The surface this nanobody covers is part helix and part sheet, with greasy leucines and methionines set among charged side chains. It belongs to a DUF6841 domain-containing protein from Pseudonocardia. Every structure here is computed, and each mutation's effect is inferred from the predicted interface, with nothing measured.

Target: MTTPADAVAVERSVRAAYTDYVACFQRGDPDATAAYFTAPLLRVADGRTTVHPTADDVRRMLAGMTQRLDALGYSGSSVASLEVSVLDRTAALVRSRGTRHDRAGATLQAFDVLYLVVRPGADASWRITTLVSVRGAP

Starting nanobody: QVQLVESGGGLVQPGGSLRLSCVDSRSILGNNIVNWYRQAPGKERELVAALSSSGYTYYADSVKGRFTISRDNAKNTVYLQMRDLKPEDTAVYYCNLYFLFGGEPGPWGQGTQVTVSS

Modelled complex:
């Protein structure tokens, strides 16, 4: 049973993990970034699900994404809002909205992503098991 | 729904050139990453080139140095200039608005066929 004090502590740990994940992503370090994902990983957008069944599949997806972002001038992300909903001590939802920027200072793209994060126990690290890219307004 | 229309494909000899066009009637190309993909028979669709609004480009290793992506915002058109074409470039080519993180490209148009054959 999750008490109100437990929920606040869980939320703080989720926010910390998300911040660390963004830092890895921004550095363009796909090996370090892969540590923030489960395998299998589900990616959902436009009513379609893509499955990355193994850790190697997740690593390849992140490496390709990192390479393309670097070529397109990616320099970092600005998170405009971060909403965390604690489900229990092992699961949470994270909704992150913001923009990615290029080295010329222009917006590269906006993002709106809902993450399902899980951990097997209180001593374990949070990992993303599903993410949903929101591409249209409700 | 937004539809991007590909054109400019054809039959060409090895070493030849073609310029593909991607036209968006709804004037949204200038604010998005625009991509060219291709799909050869029996193969998965692959990203060939991408162009950001600031002019940054990405090219797959197999086409680097031979293909050039560019845009003309006044015409709402993105081009893929293909030079030194090889038989392995034979494919249907598609353009799409690329959402880099968290999604797969789509929806897809009919594409434009490029055939490189002697």
């Amino acid at each position: 049973m999750t008490t109100p004090a437990d929920a606040v502590a869980v939320e703080r740990s989720v926010r910390a993990a998300y911040t660390d994940y963004v830092a890895c992503f921004q550095r363009g370090d796909p090996d370090a970034t892969a540590a923030y994902f489960t395998a299998p990983l589900l990616r959902v957008a436009d009513g379609r699900t893509t499955v990355h069944p193994t850790a190697d599949d997740v690593r390849r997806m992140l490496a390709g994404m990192t390479q393309r972002l670097d070529a397109l001038g990616y320099s970092g992300s600005s998170v405009a809002s971060l909403e965390v909903s604690v489900l229990d001590r092992t699961a949470a939802l994270v909704r992150s909205r913001g923009t990615r920027h290029d080295r010329a200072g222009a917006t590269l793209q906006a993002f709106d992503v809902l993450y399902l994060v899980v951990r097997p126990g209180a001593d374990a690290s949070w990992r993303i098991t599903t993410l949903v890219s929101v591409r249209g307004a409700p | 729904q937004v539809q991007l229309v590909e054109s400019g494909g054809g039959l060409v000899q090895p070493g030849g050139s073609l310029r593909l066009s991607c036209v968006d009637s709804r004037s949204i190309l200038g604010n998005n990453i625009v991509n060219w993909y291709r799909q050869a028979p029996g193969k998965e669709r692959e990203l060939v080139a991408a162009l950001s609004s600031s002019g940054y480009t990405y090219y797959a290793d197999s086409v680097k140095g031979r293909f050039t992506i560019s845009r003309d915002n006044a015409k709402n058109t993105v081009y893929l200039q293909m030079r030194d074409l090889k038989p392995e470039d034979t494919a249907v080519y598609y353009c799409n608005l690329y959402f880099l993180f968290g999604g797969e490209p789509g929806p897809w148009g009919q594409g434009t066929q490029v055939t490189v054959s002697s």

Numbering is sequential along each chain, so it differs from standard antibody schemes. Mutations are always in the binder, and each candidate is built on the baseline, the best design so far.

At the start, binder I33, A50, Y56 and Y58 gather around the target's helical L72, while F101 in CDR3 reaches a second hydrophobic patch.

## Candidate 1

We begin with S53D, T57Q and Y58G in CDR2 and G106S in CDR3. Computed binding goes down sharply, and no reliable pose emerges. Three of these positions only graze the target, but Y58 lies against target R68, A71 and L72. Losing its ring is the likeliest cause, though four simultaneous changes leave that open.

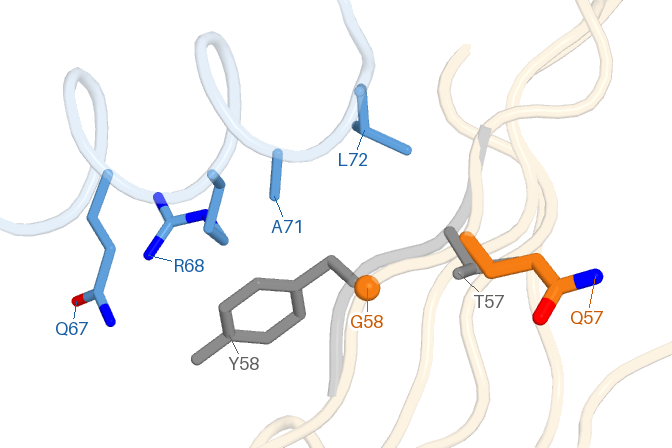
Y58G and T57Q, laid onto the baseline pose near target R68, A71 and L72, with old side chains gray, new ones orange and target residues blue. These views use one predicted model apiece and draw its polar contacts as dashes; some don't hold up in repeat predictions, and the text doesn't count them.

## Candidate 2

S52A, in CDR2, gives a far poorer predicted binder with no dependable placement. The serine only brushes target L72, D102 and L108, so contacts hardly explain this. Its hydroxyl may help shape the loop.

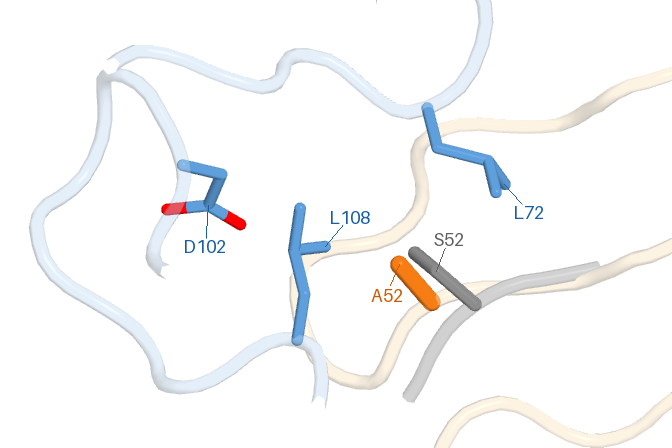
S52A beside target L72, D102 and L108.

## Candidate 3

With A50Y, predicted affinity decreases steeply and the pose becomes uncertain. This CDR2 alanine sits directly against target L72, probably leaving no room for a ring.

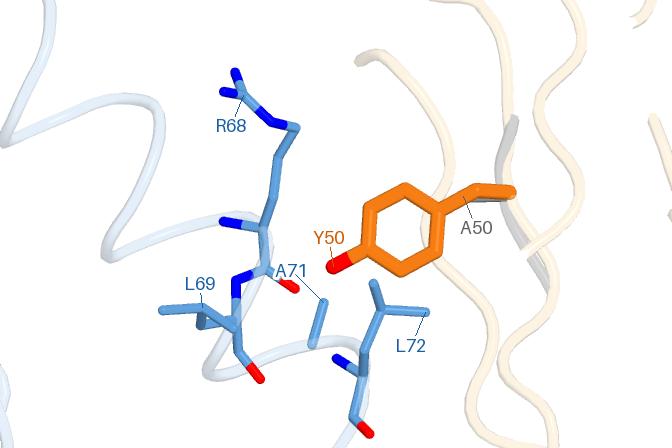
A50Y on the baseline pose, near target R68, L69 and L72.

## Candidate 4

Next is Y56I, and the modelled interface deteriorates badly, with no settled pose. The CDR2 tyrosine spans target L72, G73 and D102. Isoleucine is hydrophobic too, but presumably cannot replace a long, flat ring with a polar tip.

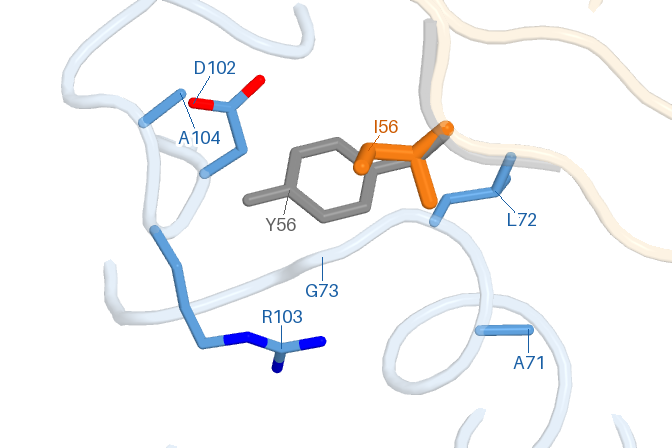
Y56I on the baseline pose, near target L72, G73 and D102.

## Candidate 5

F101R sends computed binding far down and leaves the placement in doubt. The phenylalanine rests on target F25, M65 and L131, and its backbone hydrogen-bonds to S133. A charge is likely unwelcome among those greasy side chains.

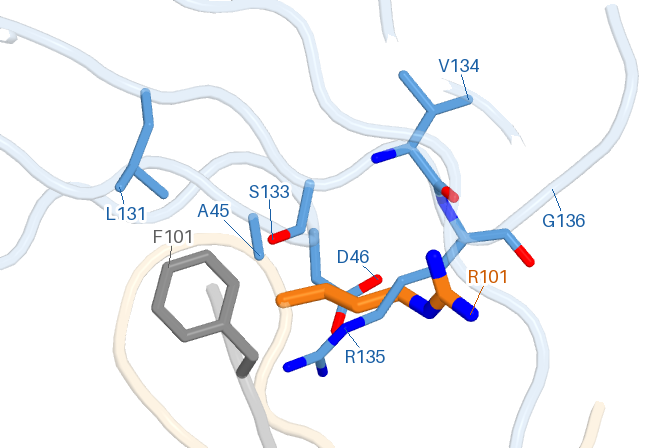
F101R on the baseline pose, near target L131, S133 and R135.

## Candidate 6

Combining I28L in CDR1, S53A in CDR2, and L100Y and E104D in CDR3 gives a better predicted binder. Yet none of the new residues holds a steady contact. Position 28 had none before, light touches from 53 to target T107 and from 100 to target R68 disappear, and 104 loses its backbone hydrogen bond to target R135. These contacts don't explain the gain, and no single mutation can claim it. All four enter the baseline.

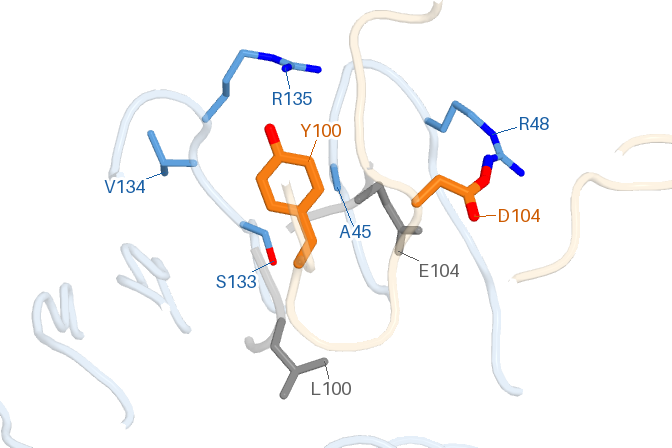
L100Y and E104D near target A45, S133 and R135, with the old binder laid onto the new pose.

## Candidate 7

For A50K, predicted affinity decreases greatly, without a trustworthy pose. Lysine is chemically unlike the tyrosine tried earlier, but both are much larger than alanine, which suggests that space beside target L72 is the constraint.

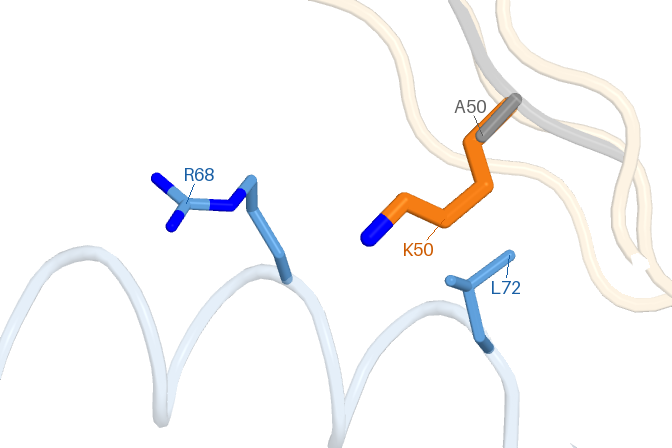
A50K on the baseline pose, near target R68 and L72.

## Candidate 8

T57S in CDR2 comes with F101Y, P105G and P107T in CDR3, and computed binding goes down. F101 now touches target F25, M61, M65 and L131, whereas tyrosine keeps only M65. Position 105 loses a faint contact with target D46, while 57 and 107 keep their glancing ones. The added hydroxyl may suit the patch poorly, or removing two prolines may loosen the loop.

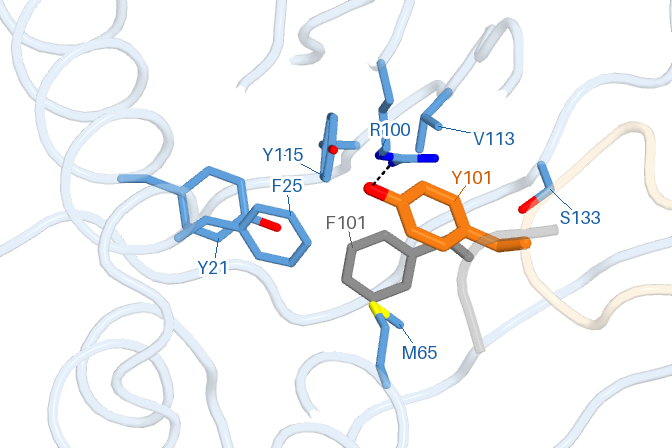
F101Y among target Y21, F25, M65 and S133.

## Candidate 9

Under Y56S, Y100W, G102Q and G103S, the modelled interface deteriorates severely. The binder shifts, and new contacts appear: W100 with target M65 and R100, Q102 with target R68, and binder V2 and N31 with target D46 and A110. But S56 merely skims the target, Y58 comes off R68 and L72, and S54 loses its hydrogen bond to target D102. The gains apparently cannot repay the loosened CDR2.

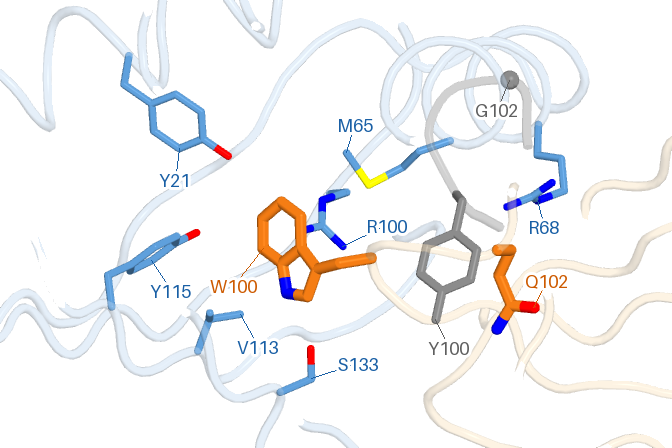
Y100W and G102Q near target M65, R68 and R100, with the old binder laid onto the new pose.

## Candidate 10

F101L leaves predicted affinity essentially unchanged, and the baseline stays. Like tyrosine, leucine retains only target M65, so that loss of packing need not be costly in itself. Taken with the arginine result, this suggests that nonpolar character matters more here than a ring.

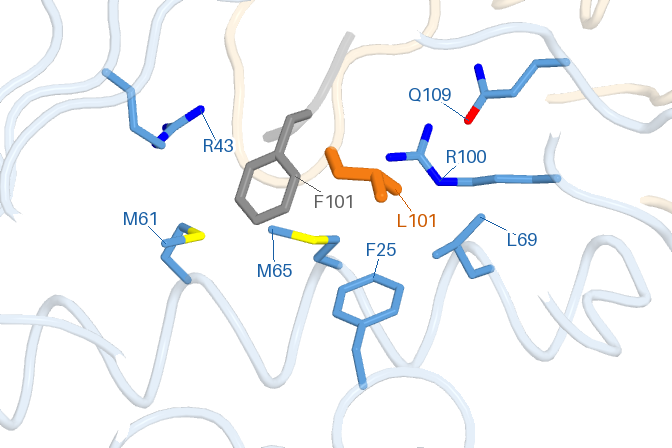
F101L near target F25, M61 and M65.

## Candidate 11

S52T makes a much poorer predicted binder, with no convincing pose. Threonine keeps the hydroxyl that alanine lacked but adds a methyl group. This spot beside target L72, D102 and L108 may need both the hydroxyl and serine's small size.

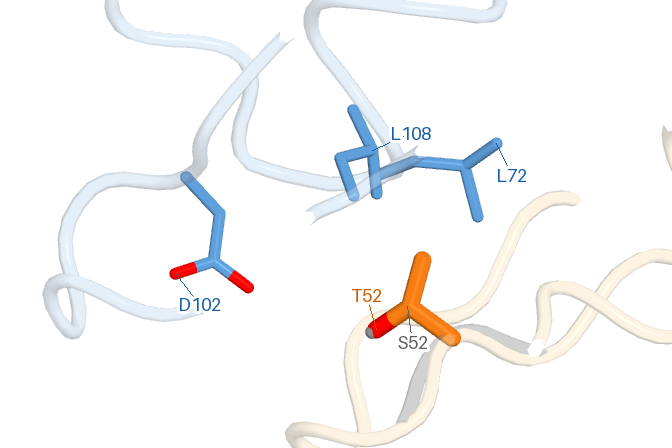
S52T on the baseline pose, near target L72, D102 and L108.

## Candidate 12

With Y100I in CDR3, computed binding goes down a long way. Neither residue touches the target steadily, so contacts offer no explanation. Perhaps the branched isoleucine alters the loop's conformation.

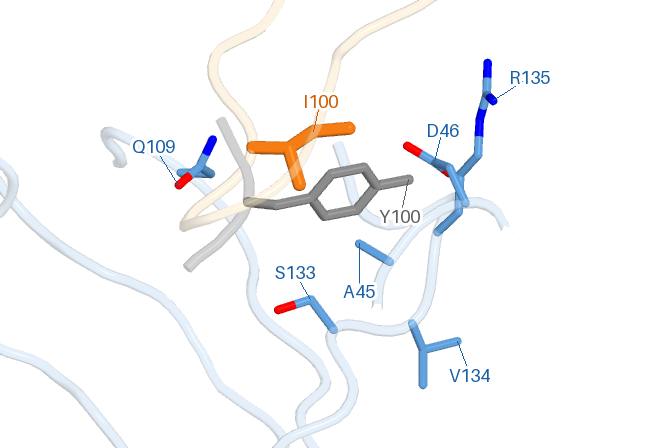
Y100I near target A45, S133 and R135.

## Candidate 13

I33N, Y56D, G103R and D104E together make the modelled interface deteriorate drastically, and no clear pose remains. I33 in CDR1 lies on target L72, L108 and Q109, and Y56 also covers L72, while 103 and 104 have no lasting contacts. Plausibly, two hydrophobic partners of L72 are lost, and the new aspartate is repelled by target D102.

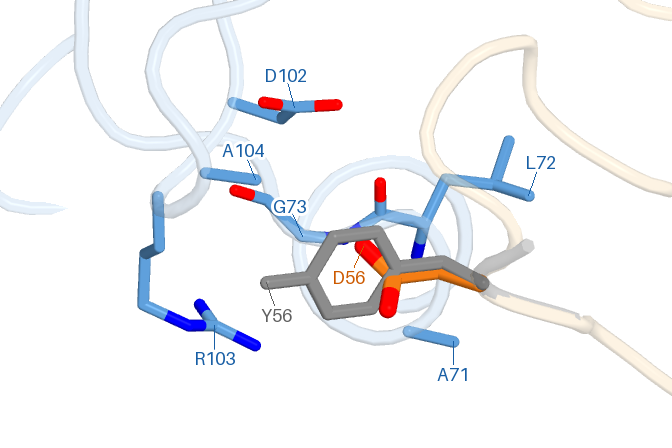
Y56D on the baseline pose, near target L72, G73 and D102.

## Candidate 14

Now CDR2 receives L51W, S52F, S54L and Y56R. Predicted affinity decreases heavily, and the binder cannot be placed with confidence. Large rings replace two residues that just skirt target L72, leucine cannot make S54's hydrogen bond to target D102, and the ring at 56 is gone. Any of these could be responsible.

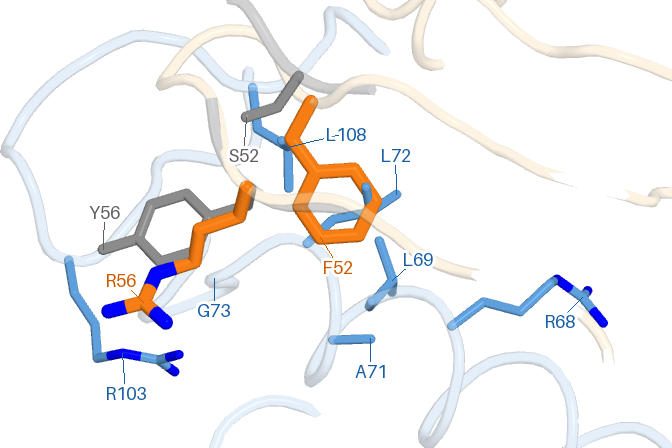
Y56R and S52F on the baseline pose, near target L72, G73 and L108.

## Candidate 15

With G106T in CDR3, the modelled interface improves. The glycine's backbone hydrogen bond to target R135 gives way to light contact with D46 and R135. Elsewhere, though, binder Y98 gains packing and a hydrogen bond with target S133, and P105 settles on V134. Threonine is less flexible than glycine and may hold the loop where its neighbors fit better. G106T joins the baseline.

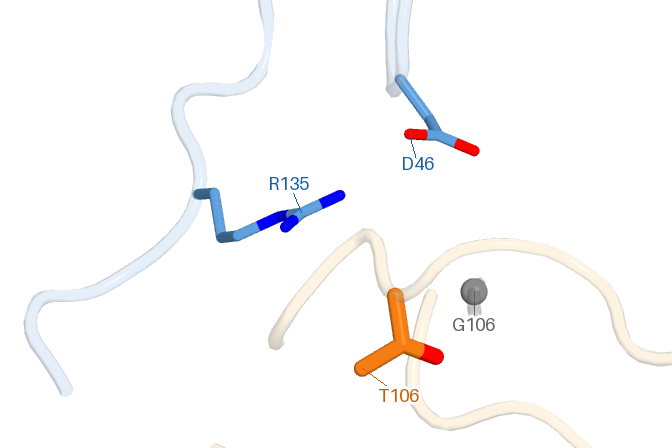
G106T beside target D46 and R135.

## Candidate 16

Y56V, Y58M, F101Y and P107A yield a far poorer predicted binder. The pose moves. V56 keeps only target L72, M58 lacks tyrosine's packing and hydrogen bond with R68, and Y101 leaves F25 and L131 to lie on M61 and G64. Binder S54 and Y98 lose their hydrogen bonds too. New contacts, including A107 with target R48 and binder N35 with R68, seem unable to offset disturbing both patches.

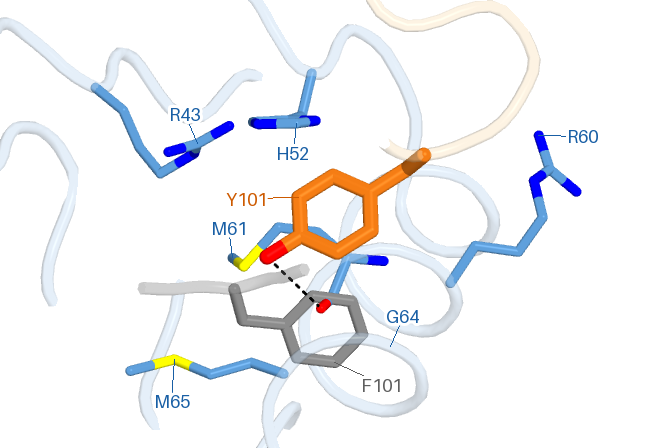
F101Y near target M61, G64 and M65, with the old binder laid onto the new pose.

## Candidate 17

P105D brings computed binding down sharply. This CDR3 proline nestles against target A45, V134 and R135, whereas aspartate only grazes A45, D46 and R135. Binder F99 gains target Q109, but I33 loses it, Y98 leaves A45, and Y58 loses its hydrogen bond to R68. Lost rigidity and a negative charge near target D46 may both contribute.

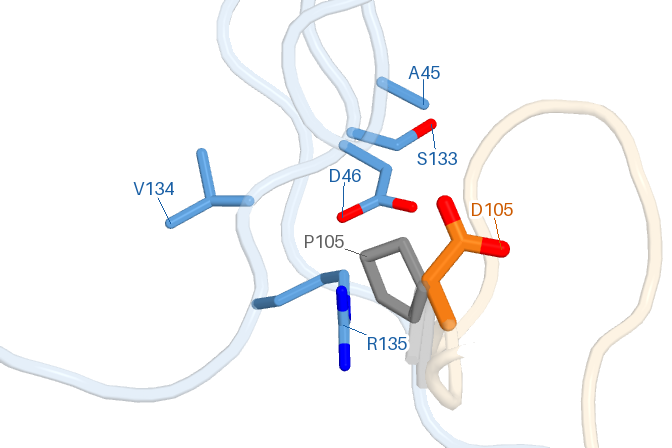
P105D near target A45, D46, V134 and R135.

## What this surface asks of a binder

The best design is candidate 15, carrying I28L, S53A, L100Y, E104D and G106T. It is a far better predicted binder than the start, with a confidently modelled interface.

Final nanobody: QVQLVESGGGLVQPGGSLRLSCVDSRSLLGNNIVNWYRQAPGKERELVAALSASGYTYYADSVKGRFTISRDNAKNTVYLQMRDLKPEDTAVYYCNLYFYFGGDPTPWGQGTQVTVSS

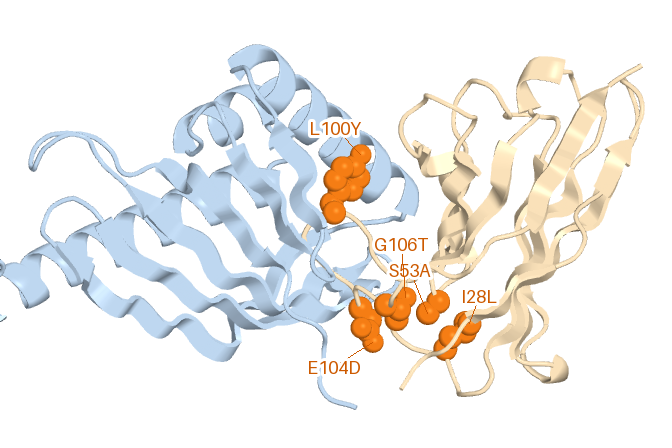
The final complex, with the target pale blue, the binder pale orange and side chains that differ from the start as orange spheres.

The predictions favor a close hydrophobic fit around target L72, supplied by binder I33, F99, a small alanine at 50, and tyrosines at 56 and 58. They favor serine at 52, and the best design retains hydrogen bonds from S54 to target D102 and from Y58 to R68.

In CDR3, they favor a nonpolar residue at 101, phenylalanine or leucine, toward target M65. Tyrosine suits 100, where in the final model it lies on target M61 and M65 and hydrogen-bonds to R68. Proline at 105 and threonine at 106 are preferred, accompanying Y98's hydrogen bond to target S133.

They argue against bulk at 50, isoleucine at 56 or 100, arginine at 101 and aspartate at 105. Even a very small change at 52 is costly in these models, so a residue with few contacts should not be assumed free to vary.